# Exploring substitutions in a minibinder against YkuD

The target is the putative L,D-transpeptidase YkuD from Bacillota.

Target sequence: MKKLLRVTAFIFIFLVAFYSPSQAFQDTSGQKPKGEVSLVIYTLERKLVVLDDGKPFKTFPVAVGTFETPTPIGLFRITEKSKWGEGFGSRWMRLSVPWGIYGIHGTNKPYSIGGFASHGCIRMHNRHVEEVYSWVKVGTKVYIVGGVDGPFTFGFRTLVQGSRGSDVVEVQKRLFNHGFYNGNFDGIYGSGTREAVKAFQKESGLKATGIVDEATYRALGIFRFE

Starting minibinder sequence: MSEEERKLEEFKRSVANYFEFFLDVFPQFNEEEGLGLDMEKLAKEFRKGFKEVLESSKSVEELKENFPKFLLRVKDRILSEL

Here is the predicted structure of the unmutated complex.
């Protein structure tokens, strides 16, 4: 029974993100989740949905990262919880993002909620994050999803050694699938990723720059639907 | 190639990228939930089914309809293993 609900909820996370825009969920009659809590952030809709045993329980508006500093995409877990003082936001919940420090937190900038306004963290109204904080624990699953273009929703940036992010993860996986990369999919564009890009470019008839440009994205089979 | 054909091919590639993202995340979900699924076998089966969805979809509108139906079949197939 619980496995059926969790699989169904997981599939529906991807169905909802595919259709964009997301539908607003109605609050249930309960004030607290009764089962296992997980979170979904729909980055395009700037919404956080609390799931109770995989069923939508409550929806909150959020701010997410800007175009230039996007919120990570993937399945993460809360690794740390803490209460912050007055002047910065009321709660912090750290996410298990390999390439940087990201979290869900409150804000002293409530006017930013609903926007693409952060450096990648998920901001909430303080009263909302206090509710979510009371329901989650270390280990709580957090799904962060984009639309059909995933980490490329805001376009392609040139990737170079030192680049970090969900787009780097996708490039690493494509290079692995083409047989050029054997490292971790950690979202960190290191020398191993650079050498894999150069080898892929050479095999593909491209200039072997070790830089992921538009031609390299296209050769990897990565493109955007408008 | 017509503009409609070009848009369809672009959309097919985007949906293919999206489905590969699903296949990348689902093995982690499988492990963390303790489902015990053979993800290599299922992923191979799902890629085959997805290819058929792409081949049978003759417009952007058809693929927009067919892909969600395919994900629901993927859901049912996964549930049949549990």
């Amino acid at each position: 029974m619980k496995k059926l609900l969790r699989v169904t909820a997981f599939i529906f996370i991807f169905l909802v993100a595919f259709y964009s825009p997301s539908q607003a969920f109605q609050d249930t009659s309960g004030q607290k989740p009764k089962g296992e809590v997980s979170l979904v952030i729909y980055t395009l809709e700037r919404k956080l949905v609390v799931l109770d045993d995989g069923k939508p329980f409550k929806t909150f508006p959020v701010a997410v990262g800007t175009f230039e500093t996007p919120t990570p995409i993937g399945l993460f877990r809360i690794t740390e919880k803490s209460k912050w003082g007055e002047g910065f936001g009321s709660r912090w919940m750290r996410l298990s993002v390999p390439w940087g420090i990201y979290g869900i937190h409150g804000t002293n900038k409530p006017y930013s909620i609903g926007g693409f306004a952060s450096h990648g963290c998920i901001r909430m109204h303080n009263r909302h994050v206090e509710e979510v904080y009371s329901w989650v624990k270390v280990g709580t699953k957090v799904y962060i999803v984009g639309g059909v273009d995933g980490p490329f929703t805001f376009g392609f940036r040139t990737l170079v050694q030192g680049s970090r992010g969900s787009d780097v993860v996708e490039v690493q996986k494509r290079l692995f699938n083409h047989g050029f990369y054997n490292g971790n999919f950690d979202g960190i564009y290191g020398s191993g990723t650079r050498e894999a890009v150069k080898a892929f470019q050479k095999e593909s008839g491209l200039k072997a720059t070790g830089i992921v440009d538009e031609a390299t994205y296209r050769a990897l089979g990565i493109f955007r639907f408008e | 190639m017509s503009e409609e054909e070009r848009k369809l091919e672009e959309f097919k590639r985007s949906v293919a990228n999206y489905f590969e993202f699903f296949l990348d995340v689902f093995p982690q979900f499988n492990e963390e939930e303790g489902l015990g699924l053979d993800m290599e076998k299922l992923a191979k089966e799902f890629r085959k089914g997805f290819k058929e969805v792409l081949e049978s979809s003759k417009s952007v509108e058809e693929l927009k309809e067919n892909f969600p139906k395919f994900l629901l079949r993927v859901k049912d197939r996964i549930l049949s293993e549990l």

All structures here are predicted, and every change in binding comes from a computational model's assessment of them, not from an experiment.

## L79M

The first mutant, L79M, is predicted to be neutral. Leu79, in the binder's third helix, rests against the target's Leu4 and Val7, and methionine reaches the same residues. This patch appears to accept a flexible hydrophobic side chain as readily as a branched one. The starting design remains the running best.

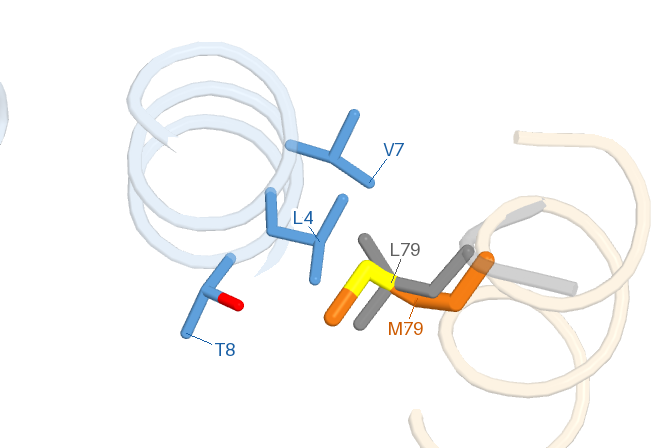
L79M beside target Leu4, Val7 and Thr8, with the old side chain in gray, the new one in orange and the target's residues in blue. The close-ups each come from a single predicted structure, whose polar contacts are dashed; the discussion ignores those that don't recur across predictions.

## P68D

P68D is predicted to weaken binding and is set aside. Pro68, in the binder's third helix, lies against the target's Phe18 and Tyr19. With aspartate there, the binder can no longer be placed on the target with confidence, so its new contacts are unknown. A plausible cause is that aromatic rings suit proline's nonpolar surface better than a charge that prefers water.

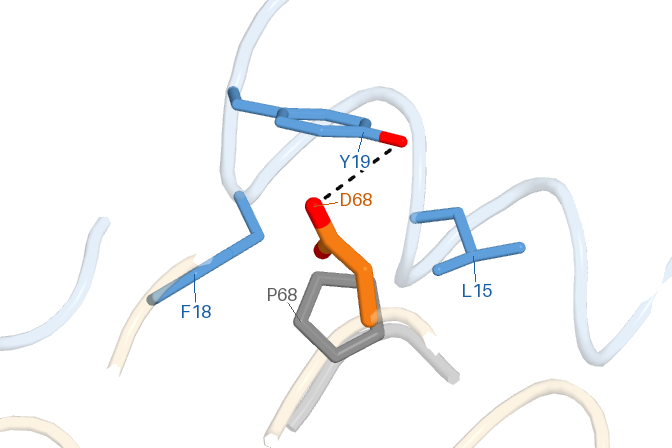
P68D with target Leu15, Phe18 and Tyr19.

## G34L

The loop substitution G34L is predicted to be deleterious. The binder's Gly34 only grazes the target's Lys3, and the leucine mutant yields no reliable bound structure. So slight a contact does not explain the result, although the loop may need glycine's small size or backbone freedom. Glycine stays.

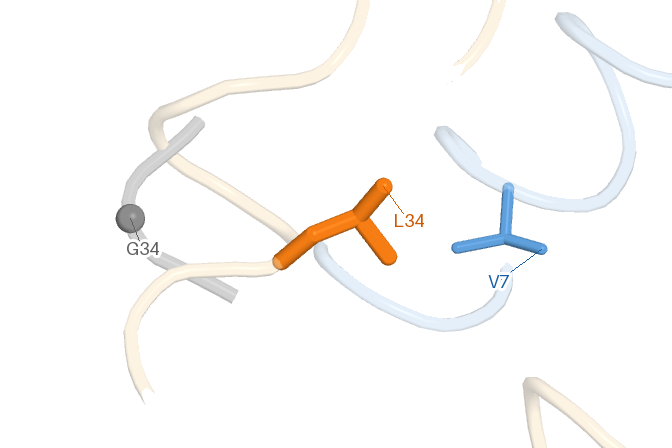
G34L near target Val7, with the mutant overlaid on the earlier design's pose.

## F29L and F67Y

Together, F29L and F67Y are predicted to weaken binding, and neither is kept. Phe29, in the binder's first helix, sits against the target's Arg6, Val7 and Phe10, while Phe67, in its third helix, meets target Phe18.

Leucine gives up a broad aromatic face, and tyrosine adds a polar hydroxyl near a hydrophobic contact. Either could be costly, but the mutant's position on the target is uncertain and neither substitution is tested alone.

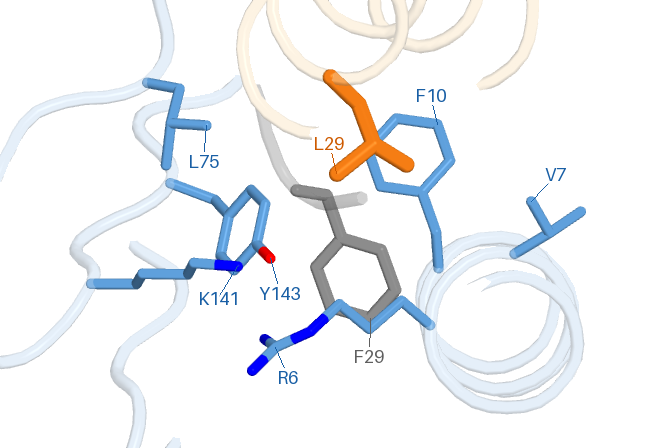
F29L among target Arg6, Val7, Phe10, Leu75, Lys141 and Tyr143.

## K69D and V74I

Combining K69D and V74I in the third helix is predicted to leave binding about the same. Binder position 69 has no lasting contact with the target as either lysine or aspartate, which may be why it tolerates a charge reversal. At position 74, valine and isoleucine both just brush target Ile11. The binder's Leu71 gains a contact with target Phe14, without evident benefit, and the running best is unchanged.

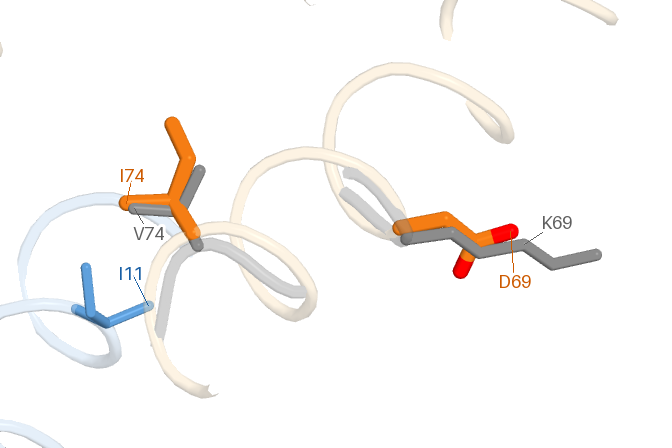
V74I and K69D, shown with target Ile11.

## N17V and L71Y

The mutant carrying N17V and L71Y is predicted to be deleterious. In the running best, Asn17 of the first helix hydrogen-bonds to the target's Arg174, and Leu71 of the third helix touches target Leu15.

Valine's side chain cannot make that hydrogen bond, and tyrosine may be too bulky for the leucine's place. With no trustworthy model of the mutant complex, both explanations remain guesses. The pair is dropped.

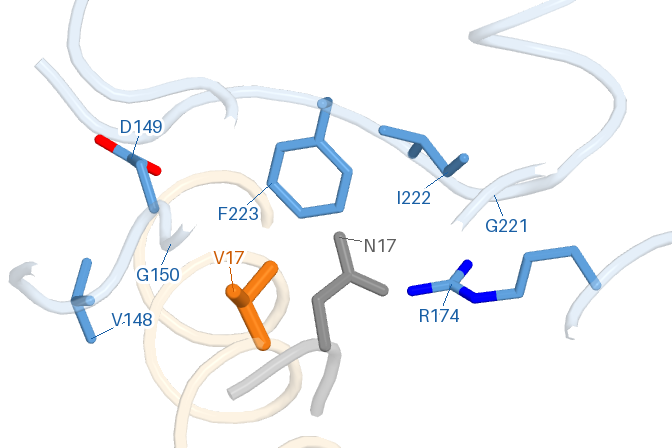
N17V overlaid on the earlier design's pose, with surrounding target residues including Asp149, Arg174 and Phe223.

## D24E and P27A

D24E and P27A, both in the first helix, are predicted to strengthen binding greatly. This mutant becomes the running best.

The binder's Asp24 forms a salt bridge with target Lys173, but also lies near the like charge of target Glu170. Glu24 still touches Lys173, while losing both the salt bridge and the close approach to Glu170. Neither proline nor alanine at binder position 27 makes steady contact with the target. Relief of repulsion or a more regular helix could each help, and this mutant alone cannot separate them.

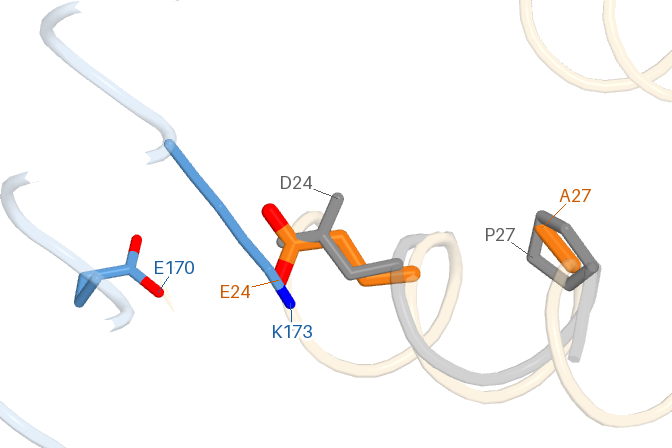
D24E and P27A with target Glu170 and Lys173.

## E24D

Restoring aspartate with E24D is predicted to strengthen binding further, and the substitution is carried forward. The binder's Asp24 keeps the contact with target Lys173 and regains the salt bridge, suggesting that the shorter side chain positions its charge better.

The running best now differs from the start only by P27A, so the large predicted gain belongs to that substitution. Direct contacts do not account for it. Proline lacks the backbone NH needed for helical hydrogen bonding, so alanine may steady the helix that carries much of the interface.

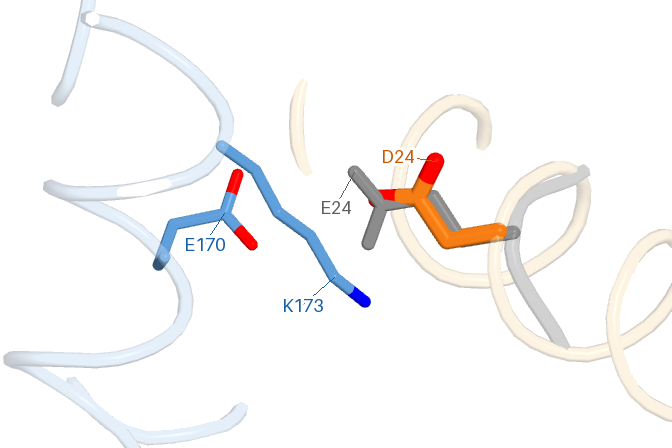
E24D with target Glu170 and Lys173.

## K58S

K58S is predicted to have no appreciable effect on binding and is not adopted. Position 58 lies in a binder loop, where neither lysine nor serine consistently reaches the target. The length and charge of this side chain seem to matter little.

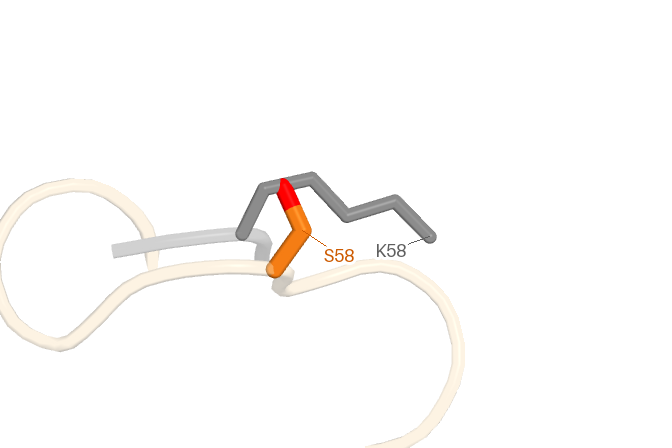
K58S, with no target residue near enough to be drawn.

## F21L and E32L

Two first-helix substitutions, F21L and E32L, are jointly predicted to weaken binding. The binder's Phe21 spans the target's Phe14, Ile73 and Gly74, whereas leucine reaches only Phe14. At binder position 32, glutamate's salt bridge with target Arg77 gives way to a leucine lying against target Lys141.

The binder's Gln28 also loses its packing against target Leu75 and its hydrogen bond to that residue's backbone, although binder Phe11 gains a contact with target Phe18. The pair seems to loosen the hold on the target segment from Ile73 to Arg77, with each substitution's share unknown. Neither is kept.

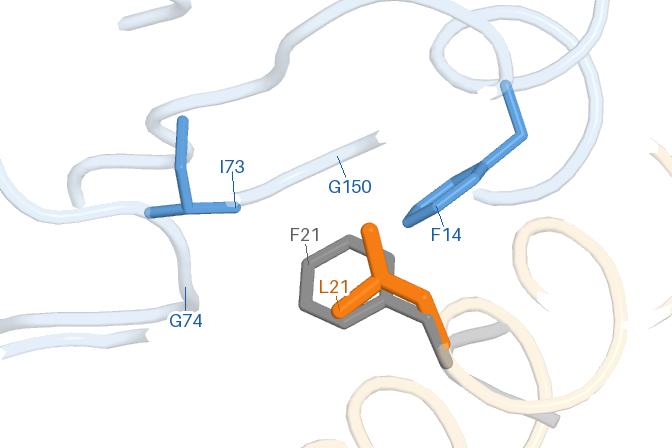
F21L beside target Phe14, Ile73, Gly74 and Gly150.

## F11D

F11D is predicted to be strongly deleterious. In the running best, Phe11 of the first helix nestles against the target's Val148 and Phe225. Aspartate still touches Phe225 and now meets target Glu226, hydrogen-bonding to its backbone, but it loses Val148.

Nearby hydrogen bonds disappear too, from binder Ser14 to target Asp149 and from binder Asn17 to the backbone of target Phe223. The new polar contact appears to be a poor trade for a ring that covers hydrophobic surface and may help position its neighbors. Phe11 stays.

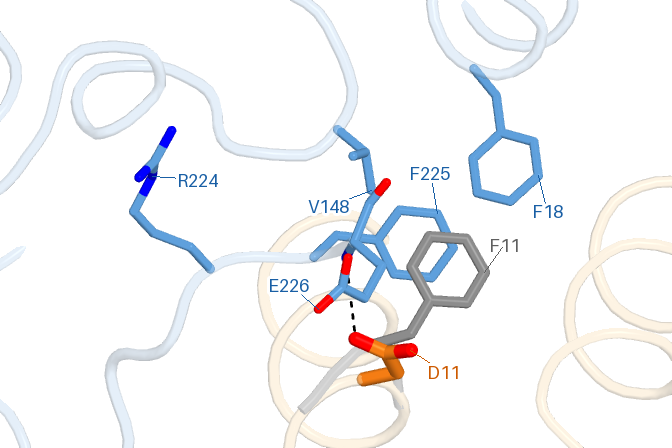
F11D with target Phe18, Val148, Arg224, Phe225 and Glu226.

## F22W

The substitution F22W is predicted to weaken binding sharply and is discarded. Phe22, in the binder's first helix, sits against the target's Phe10, Ile11 and Phe14. Tryptophan has the same partners, so the contacts alone do not explain the loss. Its larger ring may fit poorly in a space suited to phenylalanine, since touching the same residues does not guarantee an equally good fit.

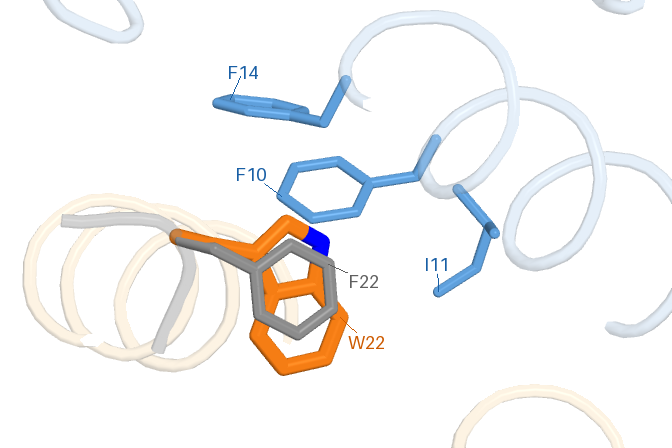
F22W against target Phe10, Ile11 and Phe14.

## L79F

L79F is predicted to be neutral, so the running best keeps its leucine. Phenylalanine at this third-helix position contacts the target's Leu4 and Val7, just as leucine and methionine do. Near the binder's C-terminus there is probably room for several hydrophobic shapes, with no reward for extra bulk.

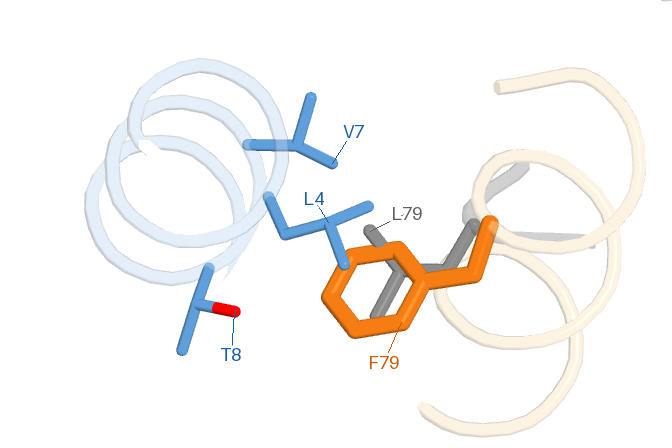
L79F beside target Leu4, Val7 and Thr8.

## E10L and V15Y

Pairing E10L with V15Y in the first helix is predicted to be highly deleterious. At binder position 10, leucine turns glutamate's glancing contact with target Phe225 into fuller packing. The binder's Val15 touches target Phe18 and Val148, while tyrosine retains only Phe18.

Other contacts shift as well. Binder Tyr18 loses its hydrogen bond to the backbone of target Phe18 and gains a backbone-to-backbone bond with target Val148. Binder Val25 parts from target Leu75, and binder Pro68 from target Tyr19. A bulky tyrosine could be nudging the binder out of place, but its effect cannot be separated from that of E10L. Both are left behind.

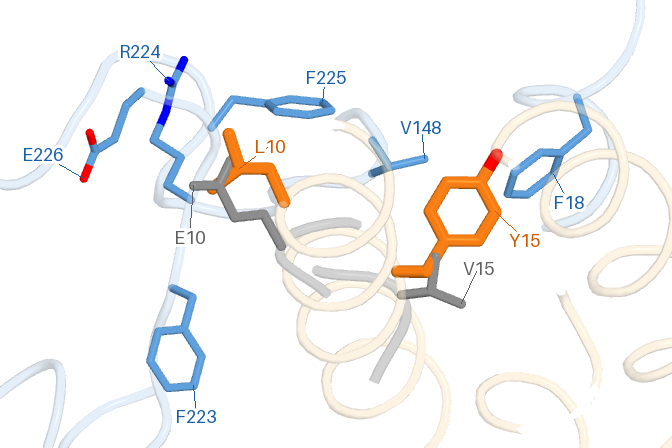
V15Y and E10L with target residues including Phe18, Val148 and Phe225.

## E31R and E40S

E31R and E40S together are predicted to be beneficial, and both join the running best. Position 31 is in the binder's first helix and position 40 in its second, and neither has a steady target contact before or after the change.

The visible difference is that binder Glu33 now packs against target Lys141. Making the binder less negative may alter how nearby charged side chains settle, but the contacts give no firm explanation, and the credit goes to the pair.

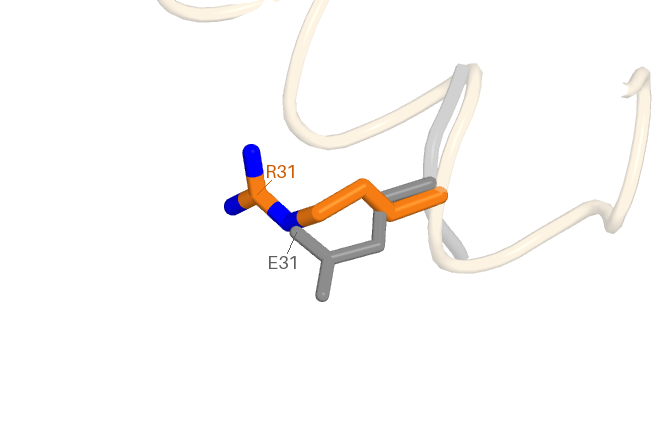
E31R, with no target residue close enough to appear.

## E33K

Reversing a charge with E33K is predicted to weaken binding greatly. Glu33, at the end of the binder's first helix, forms salt bridges with the target's Arg6, Arg77 and Lys141, while sitting near the like charge of target Glu36.

Lysine pairs with Glu36 and touches Arg6 and Lys141, but it forfeits the original salt bridges and brings a positive charge close to Arg6. This mostly basic patch appears to favor an acidic partner despite the nearby glutamate. Glu33 is retained.

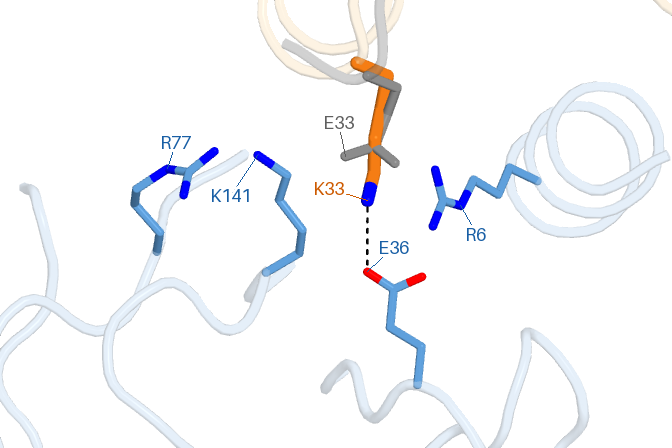
E33K among target Arg6, Glu36, Arg77 and Lys141.

## The final design

The best design overall carries P27A, E31R and E40S. It has a confidently modelled interface and is predicted to bind much more strongly than the starting design.

Final sequence: MSEEERKLEEFKRSVANYFEFFLDVFAQFNREEGLGLDMSKLAKEFRKGFKEVLESSKSVEELKENFPKFLLRVKDRILSEL

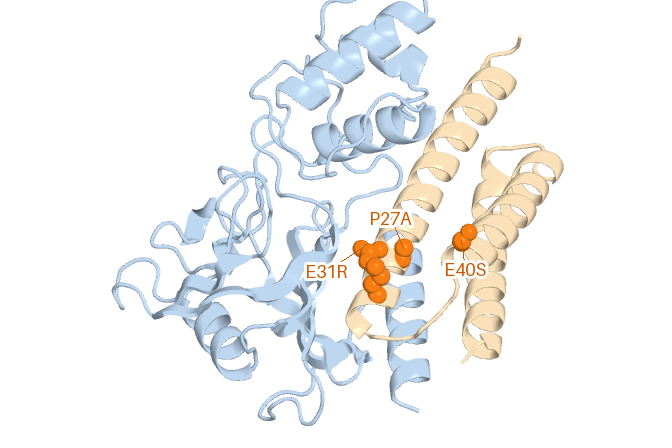
The whole final complex, with the target in pale blue, the binder in pale orange and the side chains that differ from the start as orange spheres.

## What YkuD wants from a binder

The predictions favor close hydrophobic packing along the target's N-terminal helix, especially Val7, Phe10, Ile11, Phe14, Leu15 and Phe18. The binder's first helix supplies Phe11, Val15, Tyr18, Phe21, Phe22, Val25, Phe26 and Phe29, supported by Phe67, Pro68, Leu71 and Leu72 in the third. Single substitutions support phenylalanine at binder positions 11 and 22 and proline at 68, while position 79 accepts leucine, methionine or phenylalanine. Paired substitutions suggest, less firmly, a small hydrophobic side chain at 15 and aromatic rings at 21 and 29.

Around this core, the predictions favor matched polar groups: binder Asp24 facing target Lys173, and binder Glu33 facing target Arg6, Arg77 and Lys141. The best design also retains the Glu32 salt bridge and hydrogen bonds from its Ser14, Asn17 and Gln28.

Positions with little or no target contact matter too. The predictions prefer alanine over proline at binder position 27, glycine over leucine at 34, and Arg31 with Ser40 over the original glutamates. They argue against putting aspartate on the hydrophobic contacts at 11 or 68, enlarging Phe22 to tryptophan, or placing a positive charge at 33.